# Antibody Fv designs against ribosomal protein uL23

The target was large ribosomal subunit protein uL23 from a Micrarchaeota archaeon.

Target sequence: MIIAILRTEKAMNDLMNNKLYFIVDLRATKPQIKEFVEKNFNVKVESVRTHINMRGEKIAIVKLAKDYNANEILDKITIG

Starting design, each chain numbered sequentially: VH: QVQLVQSGAEVKKPGASVKVSCKVSGYTSKFRITHWVRQAPGKGLEWMGGFFKFLDEAIYAQKFQGRVTMTEDTSTDTAYMELSSLRSEDTAVYYCATSNFANVLSGWFDPWGQGTLVTVSS VL: QSVVTQPPSVSAAPGQKVTISCSGSSSNLGTNGFSWYQQLPGTAPKLLIYDNNKRPSGIPDRFSGSKSGTSATLGITGLQTGDEADYYCGTSENTKTLGVFGGGTKLTVL

Co-folded model of the target and the binder:
């Protein structure tokens, strides 16, 4: 499951590459993350990459399909 | 513009349950998080958990896991916190407060409800 | 003990400046934001500072915030008798503990 949205300098810089960064449950799989993001944010996902950071958190880097804009999605979440 | 209005004070006996309501006005985003924070008389603020509107799920502070349930009625935008197996040390003012999922780790709680006094006495 | 620690009380005369510290004990706090709340007697907490150093609309600029490492500071200048209240810092420890508050600081304006 997705637990938080990251707004680190790296995450914010990658918005221009149409990517959103999340902290996810350690047991979450890439297909589960893709399905969750598509359903809850009404987007299509091109790819999901994951890694474990130095704090032991699972980071998901979710690239949106070209018809969607990660900046606009993040703005929608922030504004409400 | 955003307002949180809570239900009135309650007096309960040990072993009972209490359900406090919090009506949210002016915050229509599905990314709202509604938190519950309590304050025992003369004491500080204690976070109890938060309900994520878009997930329809709650995260509870470990201390309250198993005794607390947080829900929301989407038709009325009313959040509820139910605390069971009440003890005298549960006497406190219970606040609801909001945050946004986009800022959950850098988050702040704004606005707050007016508070609901729950008194547990025999 | 709480993850964050505040002095139990501070005092200063009207017109003076005071600072209230909030010291974290967890490395996670180095990356998370701090907020500050004012609680006047008999009222709900009110947000004064968010995201370390930002003021919501309606909060005068004599309230300021800063962060260094895992510690945060609330500054109040031009103290007024109406500033007598309890002040709480707040933060998030992790994704399972979204609200962590300091023990509160009682400000007395003498």
């Amino acid at each position: 499951m997705i637990i938080a949205i990251l707004r680190t300098e790296k995450a914010m810089n990658d918005l221009m590459n149409n990517k959103l960064y999340f902290i996810v449950d350690l047991r979450a799989t890439k297909p589960q993350i893709k399905e969750f993001v598509e359903k809850n944010f009404n987007v299509k996902v091109e790819s999901v990459r994951t890694h474990i950071n130095m704090r032991g958190e699972k980071i998901a880097i979710v690239k949106l399909a070209k018809d969607y804009n990660a900046n606009e999605i993040l703005d929608k979440i922030t504004i409400g | 513009q955003v307002q949180l209005v809570q239900s009135g004070a309650e007096v309960k006996k040990p072993g009972a349950s209490v359900k406090v309501s919090c009506k949210v006005s002016g915050y229509t985003s599905k990314f709202r998080i509604t938190h519950w924070v309590r304050q025992a008389p003369g004491k500080g603020l204690e976070w109890m958990g938060g309900f994520f509107k878009f997930l329809d799920e709650a995260i509870y502070a470990q201390k309250f896991q198993g005794r607390v349930t947080m829900t929301e009625d989407t038709s009325t935008d009313t959040a509820y916190m139910e605390l069971s197996s009440l003890r005298s040390e549960d006497t406190a003012v219970y606040y609801c407060a909001t945050s946004n999922f986009a800022n959950v780790l850098s988050g702040w709680f704004d606005p707050w409800g007016q508070g609901t006094l729950v008194t547990v006495s025999s | 003990q709480s993850v964050v620690t505040q002095p139990p009380s501070v005092s200063a005369a009207p017109g003076q400046k005071v600072t209230i510290s909030c010291s974290g004990s967890s490395s996670n706090l180095g990356t998370n934001g701090f907020s500050w709340y004012q609680q006047l007697p008999g009222t709900a907490p009110k947000l004064l500072i968010y995201d370390n150093n930002k003021r919501p609309s309606g909060i005068p600029d004599r309230f300021s915030g800063s962060k260094s490492g895992t510690s945060a500071t609330l500054g109040i200048t031009g103290l007024q008798t109406g500033d007598e209240a309890d002040y709480y810092c707040g933060t998030s420890e992790n994704t399972k503990t979204l609200g962590v508050f300091g023990g509160g600081t009682k400000l007395t304006v003498l």

All structures and binding effects here were predicted by computation, and none was measured.

## CDR-H3 and the neighbouring loops

Heavy Leu105→Met + light Asn28→Trp was a predicted regression from the template, the best design so far and initially the starting one. Met105 kept leucine's contact with target Ala4 and added Ile23, while Trp28 lay against target Arg55 as asparagine had. These contacts did not explain the decline.

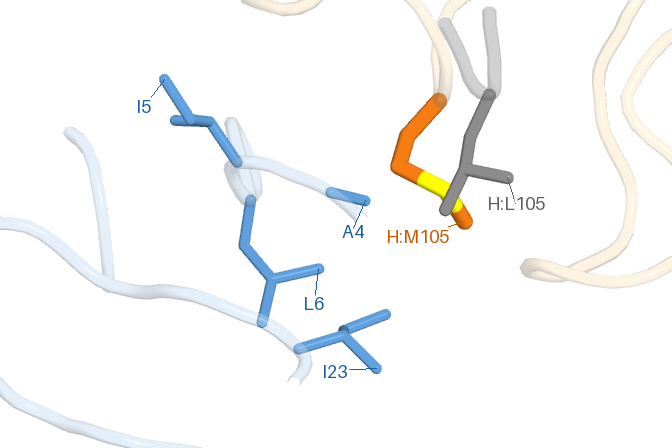
Heavy Leu105→Met near target Ala4 and Ile23, with the old side chain gray, the new one orange and target residues blue. Here and below, any dashes link polar atoms that lie close in one sampled model; only those that persist from model to model count as bonds in the text.

The heavy Phe101→Glu + Ala102→Trp design was expected to bind far less tightly than the template. It could not be placed reliably. Phe101 had covered target Ile3, Ala4 and Ile5, a nonpolar stretch probably unsuited to a charge, and Ala102 had touched target Ile77 and Thr78.

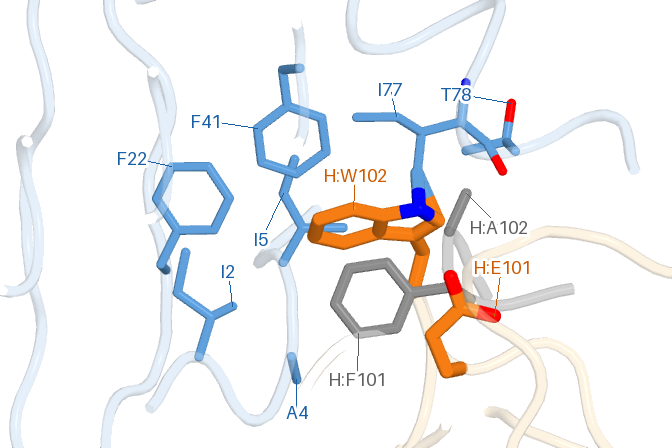
Heavy Phe101→Glu + Ala102→Trp near target Ala4, Ile5, Ile77 and Thr78.

Computationally, heavy Ala102→Tyr + light Asn28→Gln bound comparably to the template, which stayed. Tyr102 exchanged target Ile77 for Arg7 and Leu74 while keeping Thr78. Gln28 still met target Arg55, and heavy Ser106 gained a hydrogen bond to target Arg7. Position 102 could apparently accommodate a ring.

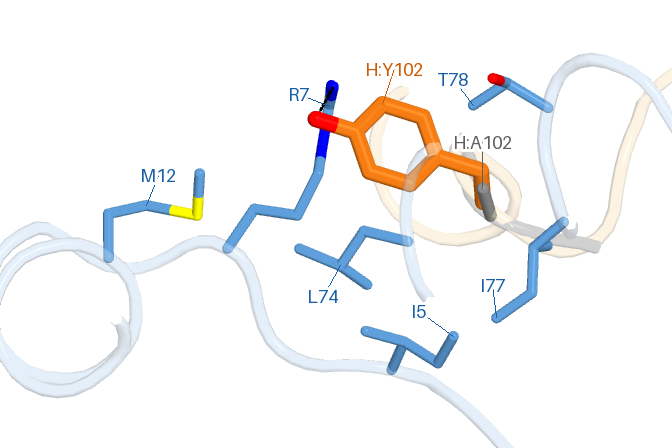
Heavy Ala102→Tyr among target Arg7, Leu74, Ile77 and Thr78.

Heavy Phe31→Leu + light Ser27→Ile was judged far worse in predicted binding. The binding position became uncertain. Phe31 had rested against target Phe41 and Ile77, whereas Ser27 only grazed target Arg55, making the lost aromatic ring the likelier cause.

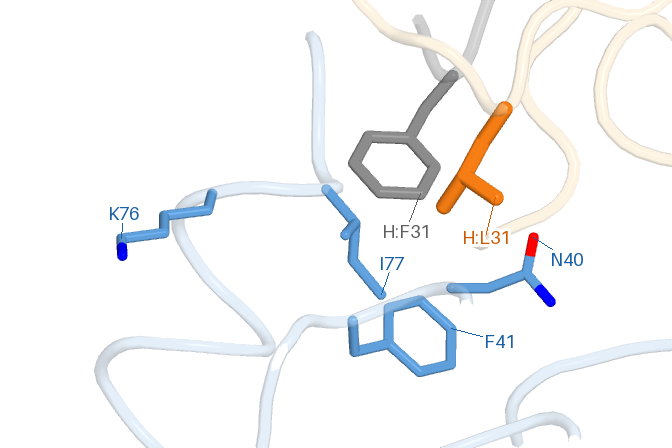
Heavy Phe31→Leu beside target Phe41 and Ile77.

For heavy Ala102→Ile + light Ser27→Ala, the computed advantage went heavily to the template. No dependable complex emerged. Isoleucine branches close to the backbone and may have crowded target Ile77 and Thr78 in a way tyrosine avoided, though the light mutation could have contributed.

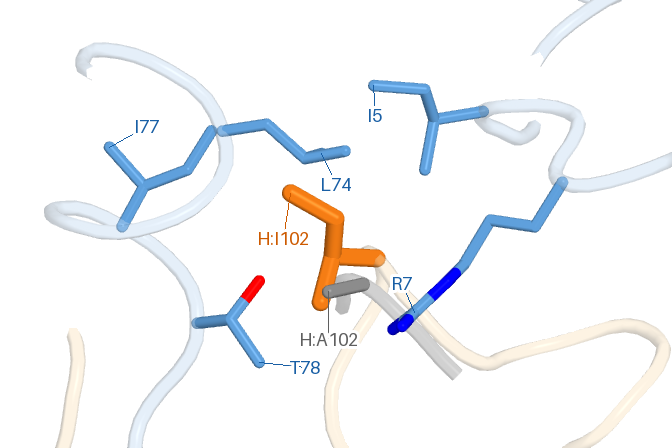
Heavy Ala102→Ile beside target Ile77 and Thr78.

With heavy Phe31→Ser + Asn100→Asp, modelled binding dropped sharply. The design had no settled placement. Serine removed the ring from target Phe41 and Ile77, and aspartate lacked the side-chain hydrogen donor with which Asn100 may have bonded to the Ile77 backbone.

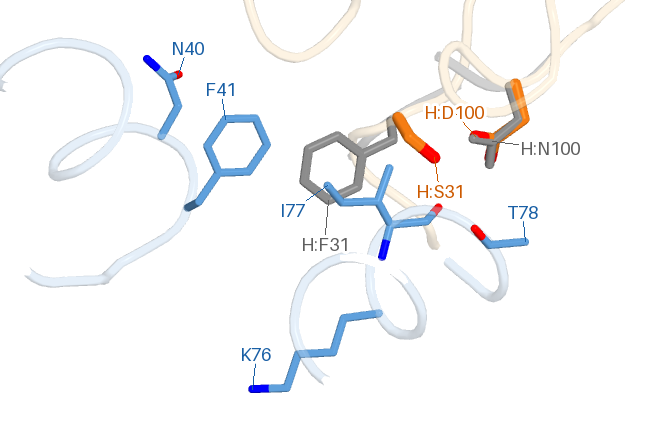
Heavy Phe31→Ser + Asn100→Asp, laid onto the earlier design's pose, near target Phe41 and Ile77.

Heavy Leu55→Val + Asn100→Tyr was a large predicted regression. Its contacts could not be read with confidence. Shorter valine may have fallen short of target Phe36, which leucine had touched, while tyrosine was probably a poor substitute for the compact amide bonded to target Ile77.

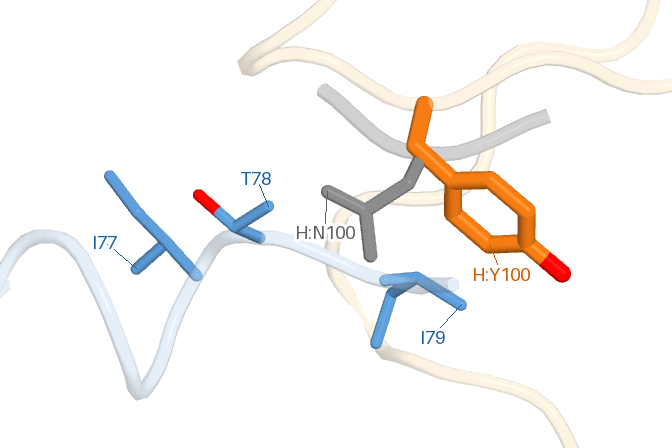
Heavy Asn100→Tyr near target Ile77 and Thr78.

The heavy Ala102→His + light Thr95→Phe design was expected to bind much more weakly than the template. Its placement was unreliable. Histidine brought a polar ring to alanine's site by target Ile77, and phenylalanine may have overfilled threonine's space against target Ile3 and Ile23.

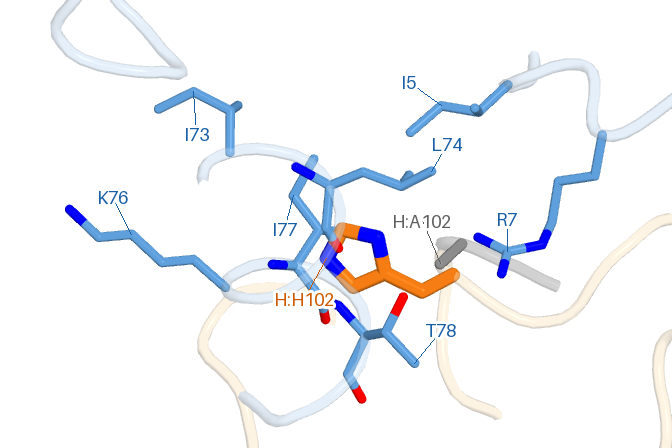
Heavy Ala102→His, laid onto the earlier design's pose, near target Ile77 and Thr78.

## CDR-H2 and the light-chain contacts

Computationally, heavy Phe54→Pro + light Asn28→Asp bound far less favorably than the template. No trustworthy arrangement was found. Proline removed the ring from target Phe36 and Asn40 and may have distorted CDR-H2. Any attraction between Asp28 and target Arg55 did not rescue the pair.

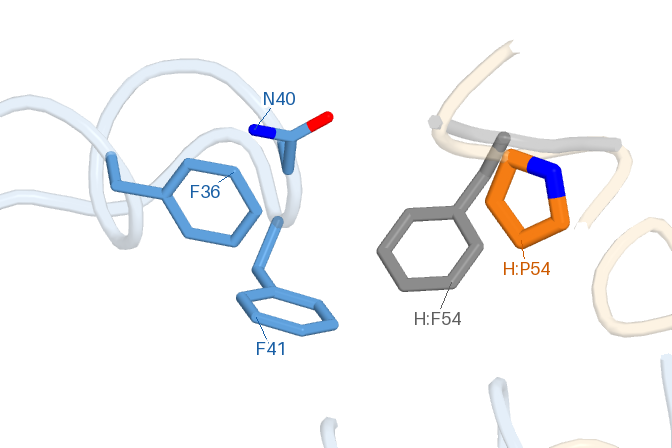
Heavy Phe54→Pro, laid onto the earlier design's pose, near target Phe36 and Asn40.

Heavy Ser29→Gln + Phe54→Met was judged about equivalent in predicted binding, and the template stayed. Gln29 left target Gly80 and only brushed Lys76, Ile77 and Ile79. Met54 preserved the contacts with target Phe36 and Asn40, and heavy Lys30 also settled against Asn40. Position 54 seemed not to need an aromatic.

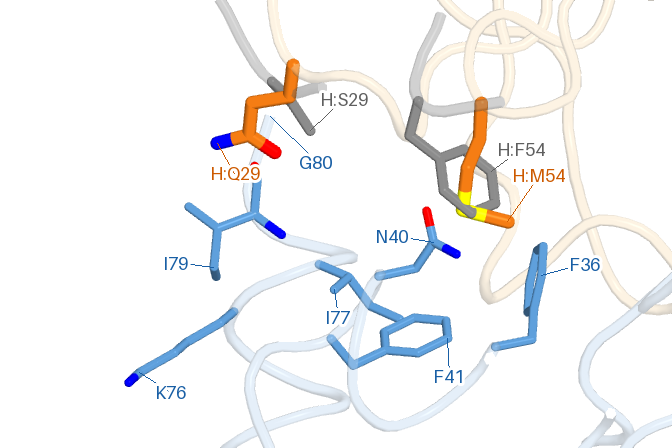
Heavy Ser29→Gln + Phe54→Met with target Phe36, Asn40, Ile77 and Gly80.

For heavy Phe52→Tyr + light Thr95→Val, the computed advantage went to the new design, which became the template. Tyr52 just reached target Ile3, where phenylalanine had made no steady contact. Val95 kept target Ile3 and Ile23, and swapping a hydroxyl for a methyl plausibly suited these isoleucines. Heavy Asn100 also gained contact with target Thr78, including a hydrogen bond to its backbone.

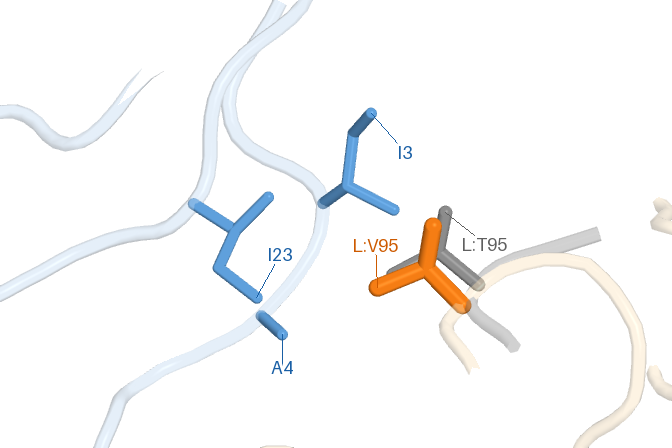
Light Thr95→Val beside target Ile3 and Ile23.

With heavy Phe54→Leu + light Asn28→Gly, modelled binding rose greatly, and both mutations entered the template. Leu54 kept target Phe36 but released Asn40, and Gly28 gave up a hydrogen bond and most contact with target Arg55.

Elsewhere, heavy Phe31, Tyr52 and Asn100 closed onto target Asn40, Ile3 and Ile77, respectively. Heavy Phe101 lost its packing with target Ala4 and Ile5, and heavy Asn103 its hydrogen bond to target Arg7. The smaller side chains may have let the antibody reseat, but neither could be credited alone.

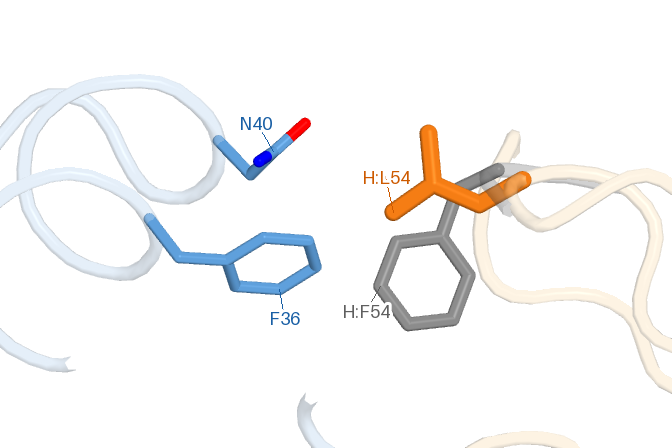
Heavy Phe54→Leu beside target Phe36 and Asn40.

## Around the target's N-terminal segment and helices

Heavy Asn100→Leu + Phe101→Tyr was a large predicted regression. Leu100 touched target Thr78 but lost the hydrogen bonds to the Ile77 and Thr78 backbone. Tyr101 kept phenylalanine's contacts and added packing with target Ile5 and a hydrogen bond to the Ile2 backbone, while light Asn32 slipped off target Arg7. Losing asparagine's bonds probably outweighed the gains.

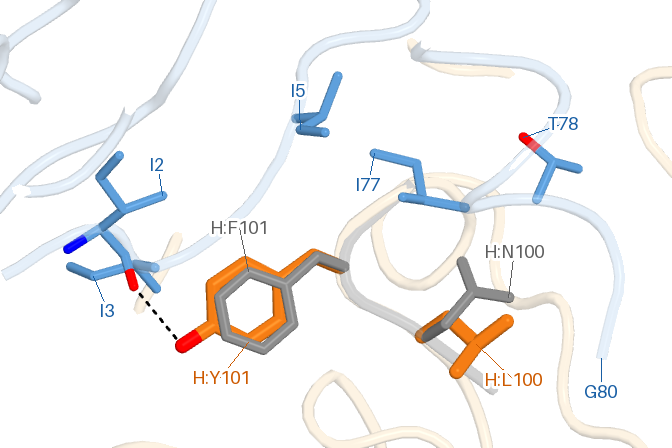
Heavy Asn100→Leu + Phe101→Tyr with target Ile2, Ile5, Ile77 and Thr78.

The heavy Tyr27→Lys + Ser106→Glu design was expected to bind less tightly than the template. Lys27 abandoned target Gly80 and only skimmed Ile79. Glu106 came closer to target Arg7 than serine had, without forming a salt bridge. Heavy Phe101 packed against target Ile5 but lost its backbone hydrogen bond to it, and heavy Tyr52 left target Ile3, suggesting a disturbed fit.

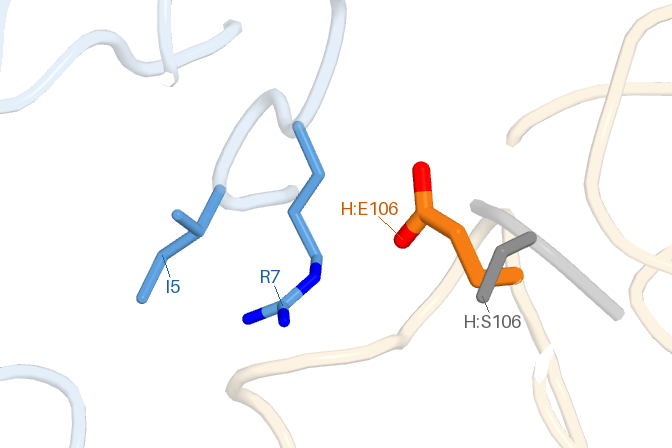
Heavy Ser106→Glu near target Ile5 and Arg7.

Computationally, heavy Phe101→Leu + light Asp51→Ile bound more favorably than the template and replaced it. Leu101 kept target Ile2 and the backbone bond with Ile5 while adding packing against Ala4, Ile5 and Phe41, so it seemed to fit this hydrophobic patch better than the ring. Ile51 traded a salt bridge with target Arg7 for nonpolar contact, and light Val95 reached target Glu57. Neither mutation was tested alone.

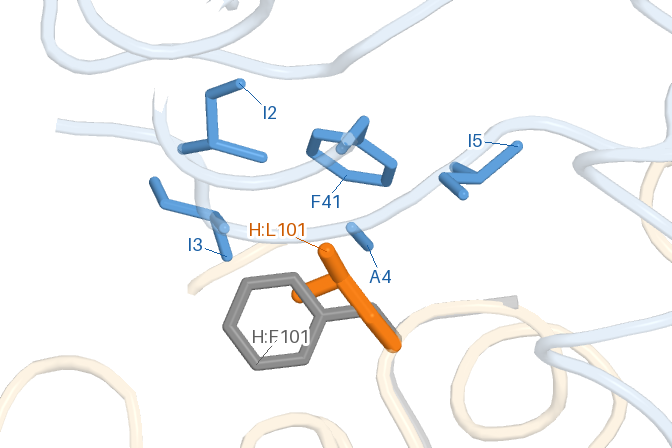
Heavy Phe101→Leu among target Ile2, Ala4, Ile5 and Phe41.

Heavy Phe31→Tyr + light Asn32→Pro was judged far worse in predicted binding. Tyr31 retained target Phe41 and Ile77 and added a hydrogen bond to the Asn40 backbone. Pro32 lost all steady contact, including asparagine's bonds to the backbone of target Arg7 and Thr8. Heavy Lys30, Asn100 and Ala102 also lost hydrogen bonds. Proline, which cannot donate one, was the more plausible culprit.

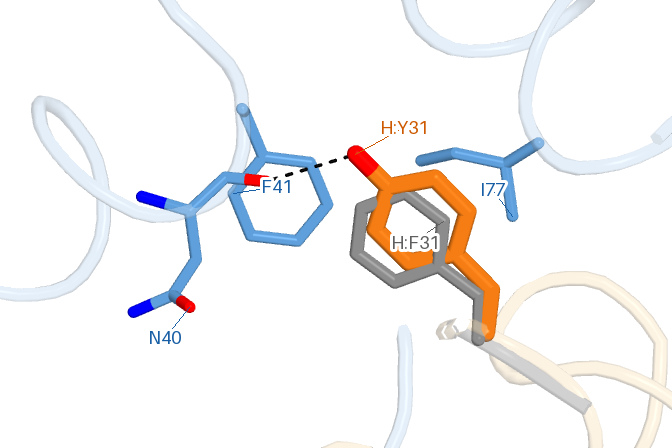
Heavy Phe31→Tyr beside target Asn40, Phe41 and Ile77.

For heavy Ser29→Val + Phe31→Leu, the computed advantage lay firmly with the template. Val29 grazed target Gly80 like serine, and Leu31 still met target Phe41 and Ile77. However, heavy Lys30 lost its bond to the target Asn40 backbone, heavy Leu101 shifted from target Ile5 to Ile3, and light Val95 lost its backbone bond to target Glu57. The phenyl ring may have helped position the surrounding loops.

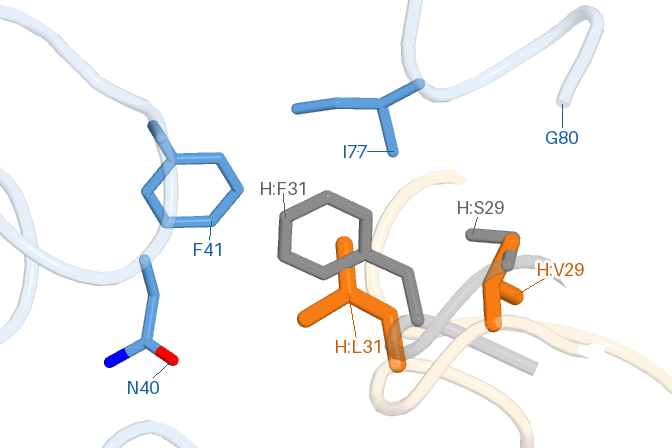
Heavy Ser29→Val + Phe31→Leu with target Phe41, Ile77 and Gly80.

With heavy Leu101→Val + Val104→Phe, modelled binding dropped. Val101 held target Ile5 but no longer reached Ile2, Ala4 or Phe41, and heavy Tyr52 lost its bond to the target Ile3 backbone. Phe104 made firmer contact with target Ala4, and heavy Asn103 bonded to target Arg7, but these gains apparently did not repay the shorter reach at 101.

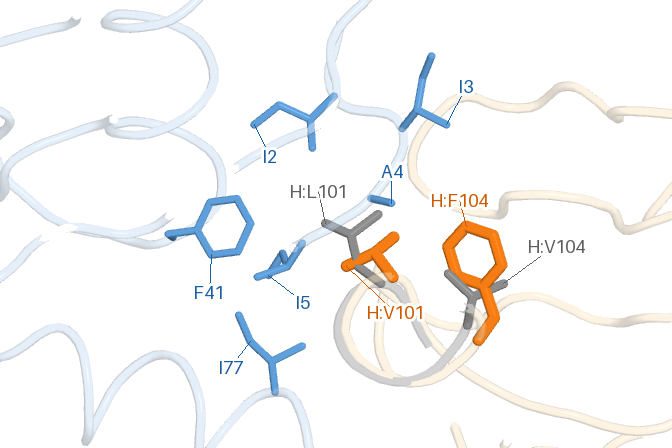
Heavy Leu101→Val + Val104→Phe with target Ile2, Ala4, Ile5 and Phe41.

## The resulting interface

The best design carried heavy Phe52→Tyr + Phe54→Leu + Phe101→Leu and light Asn28→Gly + Asp51→Ile + Thr95→Val. It was predicted to bind far better than the start, with a confidently modelled interface.

Final design: VH: QVQLVQSGAEVKKPGASVKVSCKVSGYTSKFRITHWVRQAPGKGLEWMGGFYKLLDEAIYAQKFQGRVTMTEDTSTDTAYMELSSLRSEDTAVYYCATSNLANVLSGWFDPWGQGTLVTVSS VL: QSVVTQPPSVSAAPGQKVTISCSGSSSGLGTNGFSWYQQLPGTAPKLLIYINNKRPSGIPDRFSGSKSGTSATLGITGLQTGDEADYYCGTSENVKTLGVFGGGTKLTVL

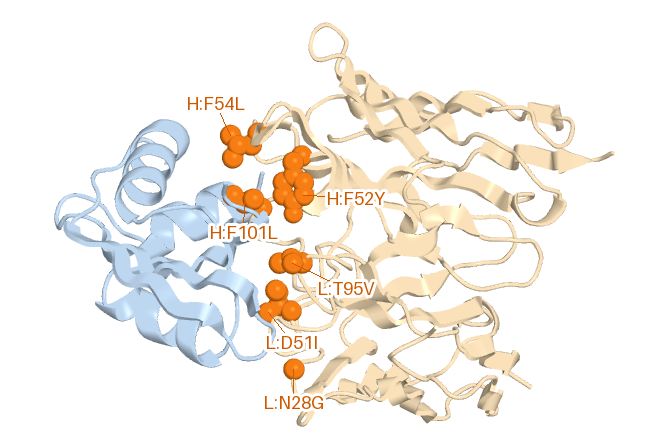
The whole final complex, with the target pale blue, the binder pale orange and side chains that differ from the start as orange spheres.

All mutations came in pairs, so preferences at single positions remained inferences. The predictions favored fitted hydrophobic side chains: heavy Leu101 against target Ile2, Ala4, Ile5 and Phe41; heavy Phe31 against Phe41 and Ile77; heavy Leu54 and Leu55 against Phe36; and light Val95 against Ile3 and Ile23.

They also favored hydrogen bonds to the target's backbone, from heavy Lys30 to Asn40, heavy Tyr52 to Ile3, heavy Asn100 to Ile77, and light Asn32 to Arg7 and Thr8. Light Ile51 and Gly28 suggested that neither a salt bridge to target Arg7 nor close contact with Arg55 was required.

The predictions argued against replacing heavy Phe31 or Asn100, putting glutamate or valine at heavy 101, and introducing proline at heavy 54 or light 32. They favored keeping alanine at heavy 102, where only tyrosine was a tolerated alternative, and gave no support to adding bulk merely to gain contacts.